Interface edits in a nanobody designed against DinB

The starting design is a 124-residue nanobody (VHH), modelled with its three CDR loops against a largely helical face of damage-inducible protein DinB from Pseudomonadota. All structures and binding effects described here are computed, and experiments would be needed to confirm them.

Target sequence: MLTRYNAWANHRLFNLLASLPPGEPSAKRVTGFGSMVNTLNHAYVVDIIWKAHLESRPHGFTSRITEVEPLLPELREAQTAVDRWYIDYALMLTEQAHDEAIPFKFVDGGAGIMTRGEMLLHVVNHKTYHRGYVADLLYQIGSRPPVMDLPVFLRDGERRA

Starting nanobody: QVQLVESGGGLVQAGDSLRVSCAGSGFDFSVDEMGWFRQAPGKEREFVASILGIFIKKYADSVRGRFTISRDNAESMMYLQMNSLKPEDTAVYYCAALVFIPRPGGPGRTERYWGQGTQVTVSS

Folding the sequences together gives this model.
Amino acid sequence: MLTRYNAWANHRLFNLLASLPPGEPSAKRVTGFGSMVNTLNHAYVVDIIWKAHLESRPHGFTSRITEVEPLLPELREAQTAVDRWYIDYALMLTEQAHDEAIPFKFVDGGAGIMTRGEMLLHVVNHKTYHRGYVADLLYQIGSRPPVMDLPVFLRDGERRA
Amino acid sequence: QVQLVESGGGLVQAGDSLRVSCAGSGFDFSVDEMGWFRQAPGKEREFVASILGIFIKKYADSVRGRFTISRDNAESMMYLQMNSLKPEDTAVYYCAALVFIPRPGGPGRTERYWGQGTQVTVSS
Repeated sequence: MLTRYNAWANHRLFNLLASLPPGEPSAKRVTGFGSMVNTLNHAYVVDIIWKAHLESRPHGFTSRITEVEPLLPELREAQTAVDRWYIDYALMLTEQAHDEAIPFKFVDGGAGIMTRGEMLLHVVNHKTYHRGYVADLLYQIGSRPPVMDLPVFLRDGERRA
Repeated sequence: QVQLVESGGGLVQAGDSLRVSCAGSGFDFSVDEMGWFRQAPGKEREFVASILGIFIKKYADSVRGRFTISRDNAESMMYLQMNSLKPEDTAVYYCAALVFIPRPGGPGRTERYWGQGTQVTVSS
């Protein structure tokens, strides 16, 4: 459910960003990651790091951002693909596999242990956090962000099917 | 089943450019990491470049600035554009993919797959 929500919310946000004047999503702003695109790029890189942890393999990142900032269409395609992966991965887990504790290493090298369920929750929660920053940046330029609330997803997306 | 097929190798002169290609099938080309490795005569296979998605790219130091990895997800193709070739670049070039193999009821696992390689020879 939450991975489907996450994909739905991302889809709506990227649709709005694609409708803005060219260059606006990449424009410099006073924010932690410098632009709307780079804020979502950071969140995408975190999705990829946690995908590697769930796959029990190294990810090779030394930082939570990329060396070259992507174009909006590139990031949208990449995010759409990884959202589908998370949906499929979550659907295949038994309750036992979902609750199994998995050791991993943070990007800075520190040791951690989390269940697969906690990792999936983190991905959705972290993305929701950064979608909130992008929504605020949209208000600052006179745009209204799309409605991305979980209850709206449950009413209009998940349950209408 | 996962299949990787390289093409485009050949004999070129130092300083020339060459593009090698990899056709992939049997996996989700858009989410899995792909890359190029090479093996020179008498040496171990070494990393050359990798691409994740369409914009996360990594390169070995020996090729940075000269080689460019790219992919065309619609055609299921990955490319390595090799510019300013040196005799030291002579090797068999292998396409590789890290593919997540799902397992019903379980976590699945990631496995690495290889093509059969394509020879690139750079004469001085």

Numbering is sequential along each chain and follows no antibody scheme. In CDR2, L52, F55 and I56 cover a patch that includes target Y44, I48, F61 and L75, while K58 hydrogen-bonds to the backbone of target G60. CDR3 reaches from target E55 and R57 across W85 and Y89 to M92 and R116. In CDR1, V31 rests on target A81 and W85, and D28 forms a salt bridge with target R84. Each variant is made from, and compared with, the best design so far, called the baseline. Edits always refer to the nanobody.

F55R replaces a phenylalanine that nestles among target Y44, T66, P70, E74, L75 and A78. The edit is disfavored by the calculation, and the variant cannot be placed reliably on the target. A charged, flexible side chain is probably a poor substitute for a ring in this largely nonpolar pocket.

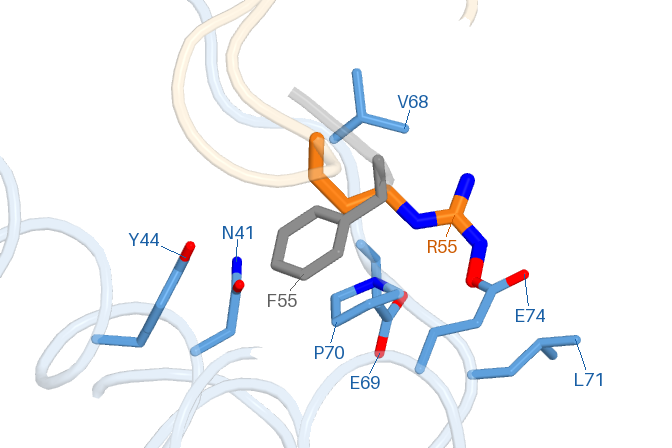
F55R near target Y44, P70 and E74, with the old side chain in gray, the new one in orange and target residues in blue. In every panel, a dashed line is a polar contact in that particular model; some don't hold up in repeat predictions, and the text doesn't count them.

T110Y alters a CDR3 threonine that hydrogen-bonds to target E55 and lies against R57. Predicted binding is greatly reduced. No dependable binding geometry emerges, but tyrosine may be too long to put its hydroxyl where threonine does.

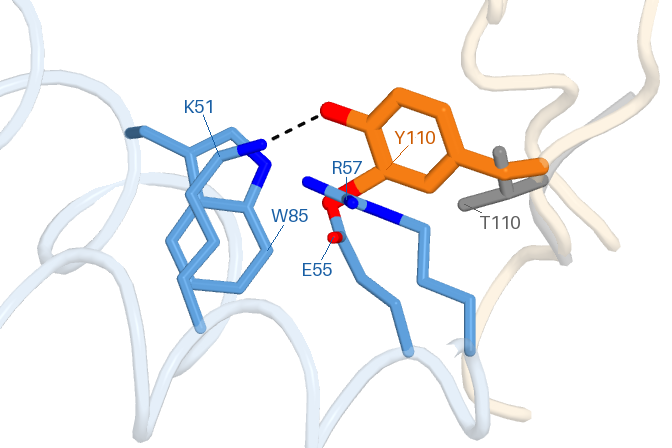
T110Y with target K51, E55, R57 and W85.

V31L and P107G are made together, at a valine touching target A81 and W85 and a proline touching target R116. The pair is predicted to be neutral and is not kept. L31 has the same partners as valine, while G107 only grazes target Y89, L93 and R116. Hydrogen bonds from nanobody G105 and T110 to the target backbone appear as one from framework N73 to target E77 disappears, so small gains and losses may cancel.

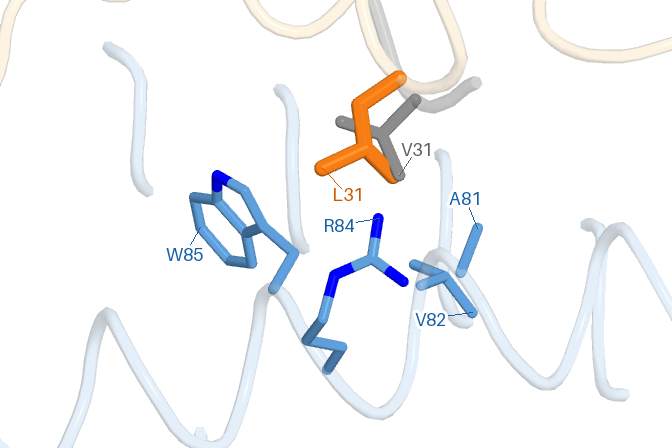
V31L beside target A81, V82, R84 and W85.

I54R changes a CDR2 isoleucine that leans on target E74 and E77. Predicted binding is essentially unchanged, and the baseline stays. R54 forms a salt bridge with target E77, but an ion pair near solvent may repay little more than the cost of shedding water and ordering a long side chain.

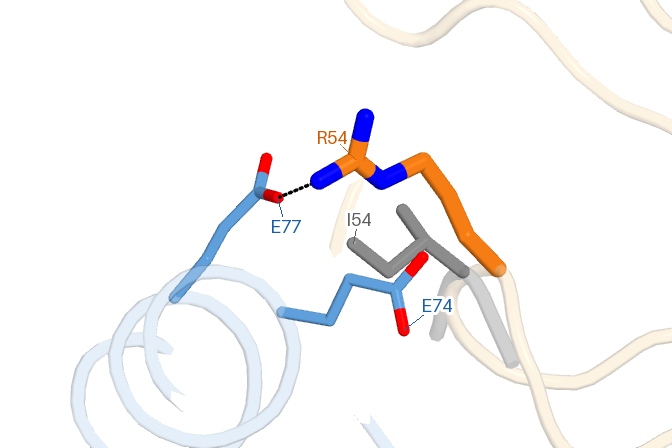
I54R with target E74 and E77.

F55Y and F100P alter two rings, the first in the pocket by target Y44 and L75, the second against target E55, W85 and Y89. Together they are predicted to destabilize the complex severely, and the new contacts are uncertain. Proline removes an aromatic surface and constrains CDR3, while tyrosine may bury an unpaired hydroxyl. Either edit, or both, could be responsible.

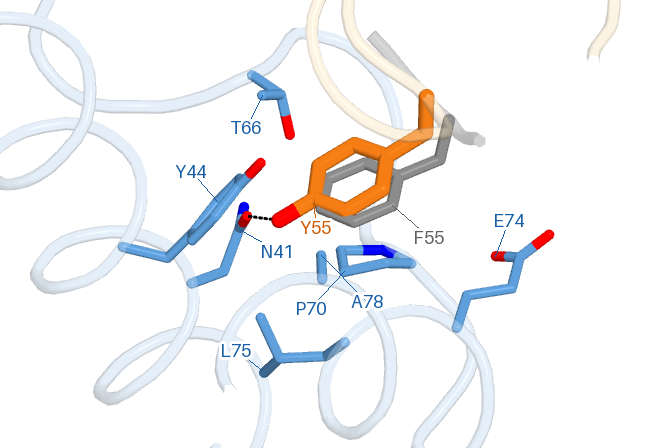
F55Y among target Y44, T66, P70, E74, L75 and A78.

G105S and G106E add side chains to consecutive CDR3 glycines. The G105 backbone hydrogen-bonds to target M92 and T94, whereas G106 only brushes target M92 and L93. This combination is computed to be unfavorable, with no well-defined placement. The loop may need backbone angles that glycine adopts more easily than other residues.

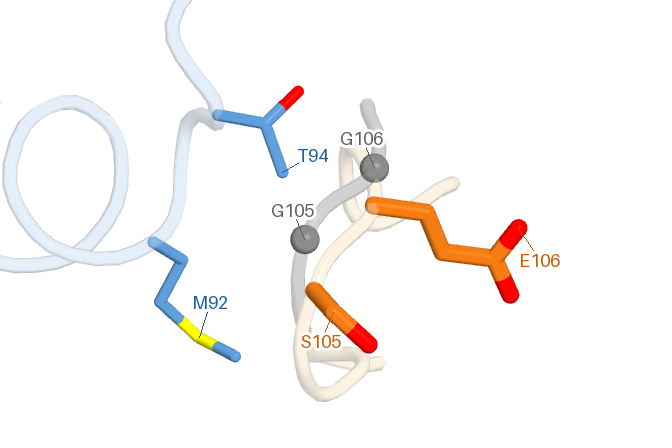
G105S and G106E near target M92 and T94.

G106K changes only the second glycine, the one in light contact with target M92 and L93. The calculation disfavors it and yields no trustworthy arrangement. So little direct contact hardly explains the loss, which suggests an effect on loop shape.

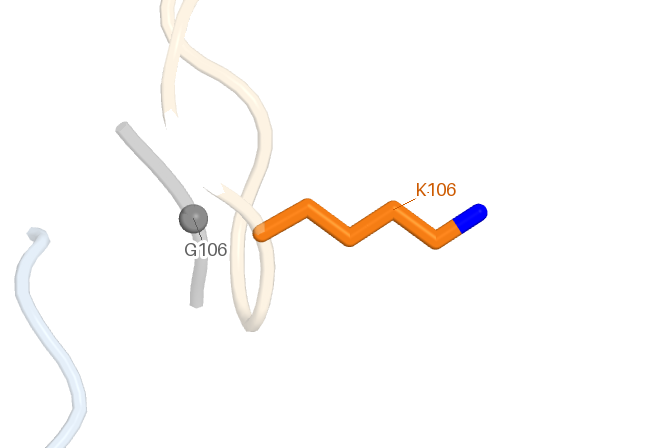
G106K, with no target residue close enough to be drawn.

I56H and R103M replace an isoleucine lying against target F61 and T66 and an arginine that scarcely reaches target M92. The variant is predicted to be strongly deleterious, and its position on the target is unresolved. A more polar ring beside target F61 is a plausible cause, although the lost CDR3 charge may also matter.

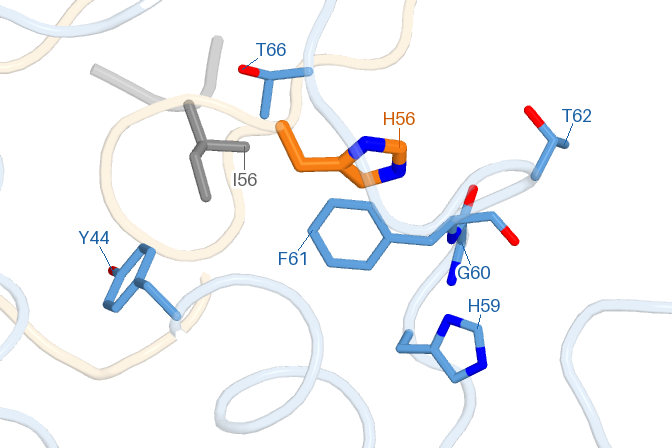
I56H with target Y44, G60, F61 and T66.

I54L and T110P combine an edit beside target E74 and E77 with one at the threonine that contacts target E55 and R57. Predicted binding is reduced, and no new contacts can be assigned with confidence. Proline lacks the hydroxyl of threonine and restricts the backbone, which could account for the loss, but the leucine is not tested separately.

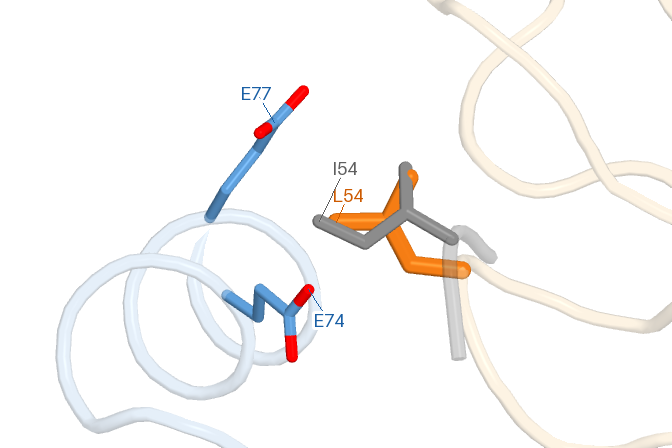
I54L next to target E74 and E77.

F100Y adds a hydroxyl to the ring that rests on target E55, W85 and Y89. The edit is predicted to stabilize the complex, and this variant becomes the baseline. Y100 keeps the same partners. Farther along CDR3, P104 now meets target M92, and G105 and G106 gain backbone hydrogen bonds with target T94 and M92, respectively, while framework N73 loses its bond to target E77. The benefit may come from a better-seated loop, since no hydrogen bond to the target is evident for the hydroxyl itself.

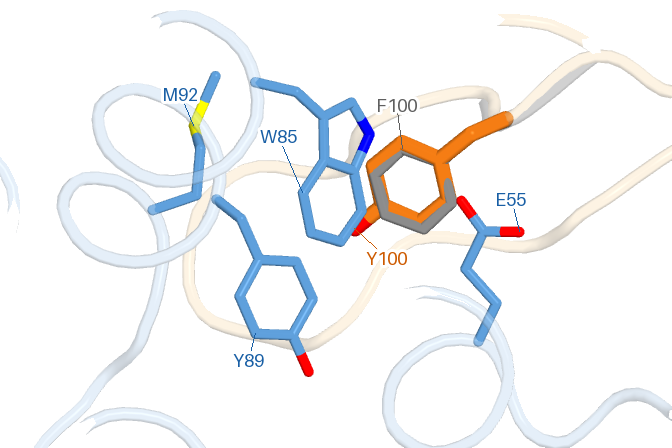
F100Y with target E55, W85, Y89 and M92.

T110K puts a positive charge where threonine hydrogen-bonds to target E55 and touches R57. It is computed to be highly unfavorable, leaving the binding mode uncertain. Lysine could in principle pair with target E55, but R57 is close by. Taken with the tyrosine and proline variants, this suggests a site suited to a short, polar side chain.

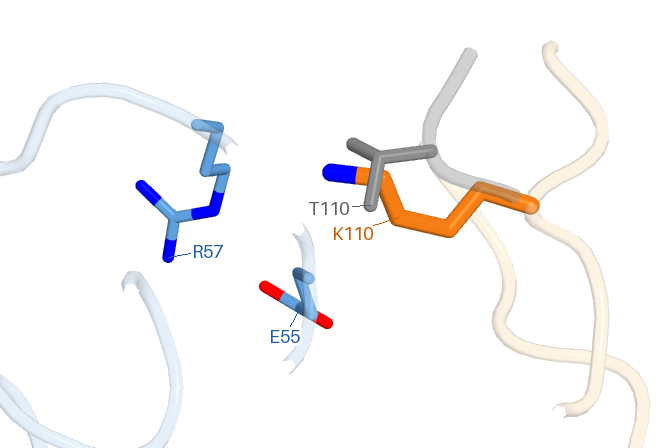
T110K beside target E55 and R57.

P107Y replaces the proline that lies against target R116. The predicted effect is neutral, so proline stays. Y107 reaches target A97 and hydrogen-bonds to target E100, and nanobody N73 regains its bond to target E77, but G105 loses its bond to the backbone of target T94. With glycine also tolerated in a paired edit, this position appears permissive.

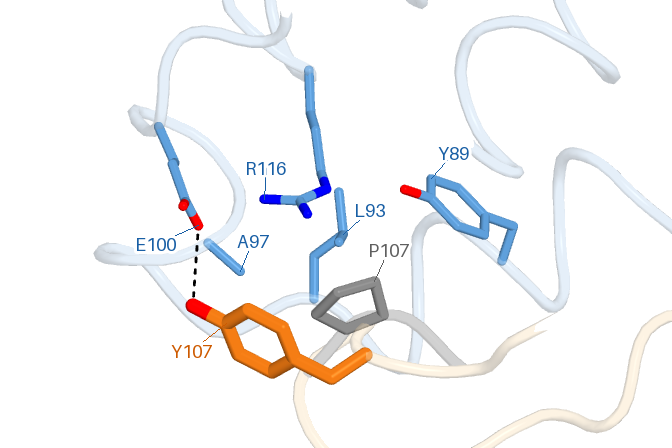
P107Y among target Y89, L93, A97, E100 and R116.

G105E edits the glycine whose backbone is hydrogen-bonded to target M92 and T94. The calculation strongly disfavors the variant and gives no reliable model of its complex. Glutamate may crowd this close backbone approach or distort the turn, consistent with the earlier variant containing serine here.

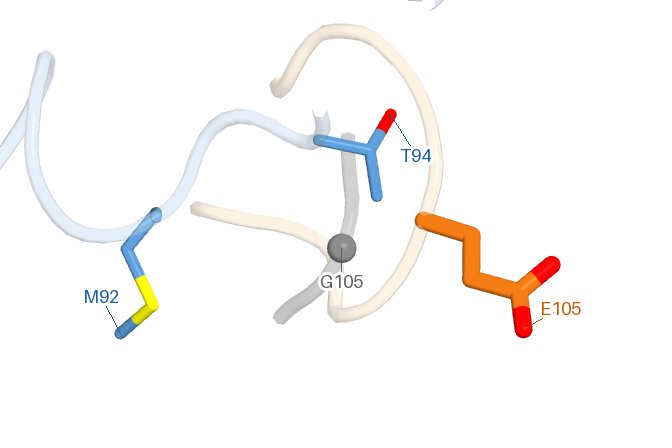
G105E laid onto the baseline's pose, with target M92 and T94.

L52I moves the branch point of a CDR2 side chain that contacts target I48. Predicted binding is improved, and the edit joins F100Y in the baseline. I52 touches target F61 as well as I48. Elsewhere, nanobody E33 gains a salt bridge with target R57, while I56 loses contact with target T66. Isoleucine and leucine are equal in size, so a better shape match to this hydrophobic patch is the likely reason.

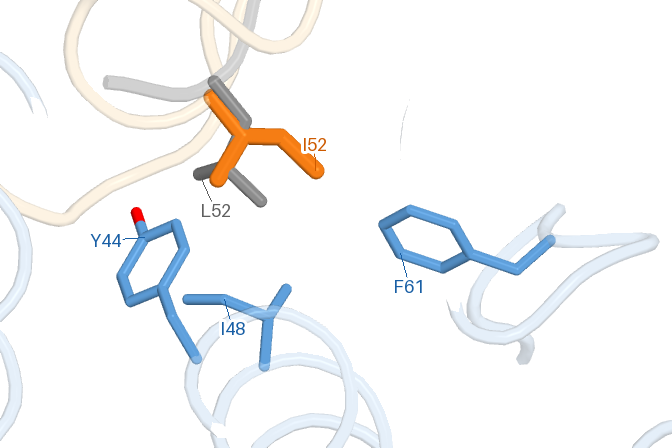
L52I with target Y44, I48 and F61.

I54T and P102F change the isoleucine beside target E74 and E77 and a proline that, in this baseline, only skims target M92. The pair is predicted to be beneficial, and both edits are carried forward. F102 lies against target W85, D88 and Y89, whereas T54 makes only faint contact with target E74. Nanobody I56 regains target T66, while P104 leaves target M92 and G105 loses its bond to the backbone of target T94. The added aromatic packing is a plausible source of the gain, but neither edit is tested alone.

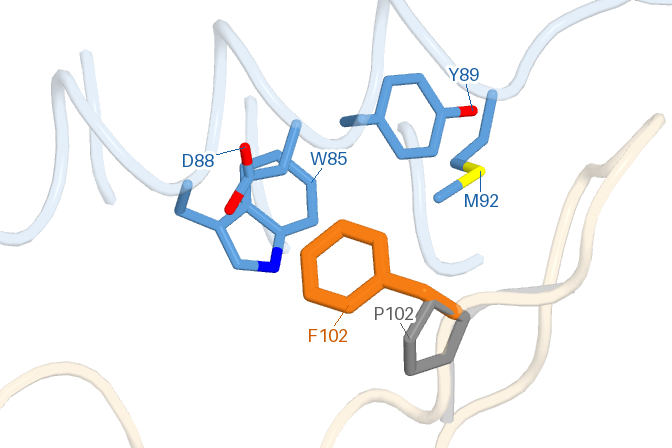
P102F with target W85, D88, Y89 and M92.

The best design overall carries L52I, I54T, F100Y and P102F. Its predicted binding is greatly improved over the start, and its interface is modelled with confidence.

Final nanobody: QVQLVESGGGLVQAGDSLRVSCAGSGFDFSVDEMGWFRQAPGKEREFVASIIGTFIKKYADSVRGRFTISRDNAESMMYLQMNSLKPEDTAVYYCAALVYIFRPGGPGRTERYWGQGTQVTVSS

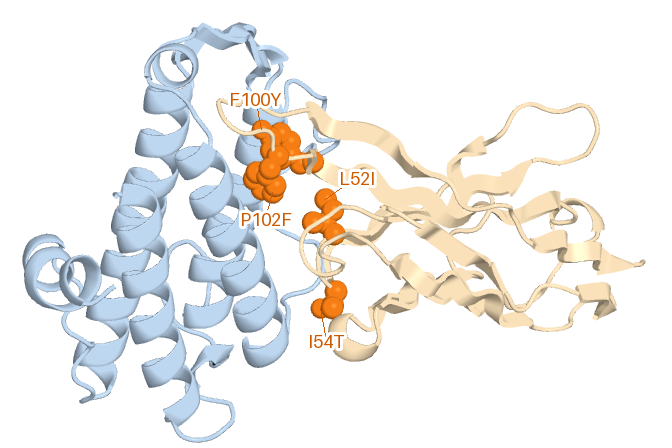
The whole final complex, with the target in pale blue, the nanobody in pale orange and the side chains that differ from the start as orange spheres.

Against this target, the predictions favor a binder that covers two largely hydrophobic patches. CDR2 serves the one around target Y44, I48, F61 and L75, with phenylalanine at position 55 and isoleucines at 52 and 56. CDR3 serves the one around target W85 and Y89, with tyrosine at 100 and, on the evidence of a paired edit, phenylalanine at 102. Glycines at 105 and 106 let that loop hydrogen-bond to the backbone of target M92. Polar contacts complete the modelled interface, linking nanobody T110 to target E55, nanobody E33 to target R57, and nanobody K58 to target G60.

Nanobody positions 31, 54 and 107 appear more tolerant, and new polar contacts at 54 or 107 bring no predicted gain. The calculations argue against arginine at 55, charged side chains in place of the two glycines, and long or bulky replacements for T110. Histidine at 56, tyrosine at 55 and proline at 100 or 110 also warrant caution, although each is disfavored only as part of a pair.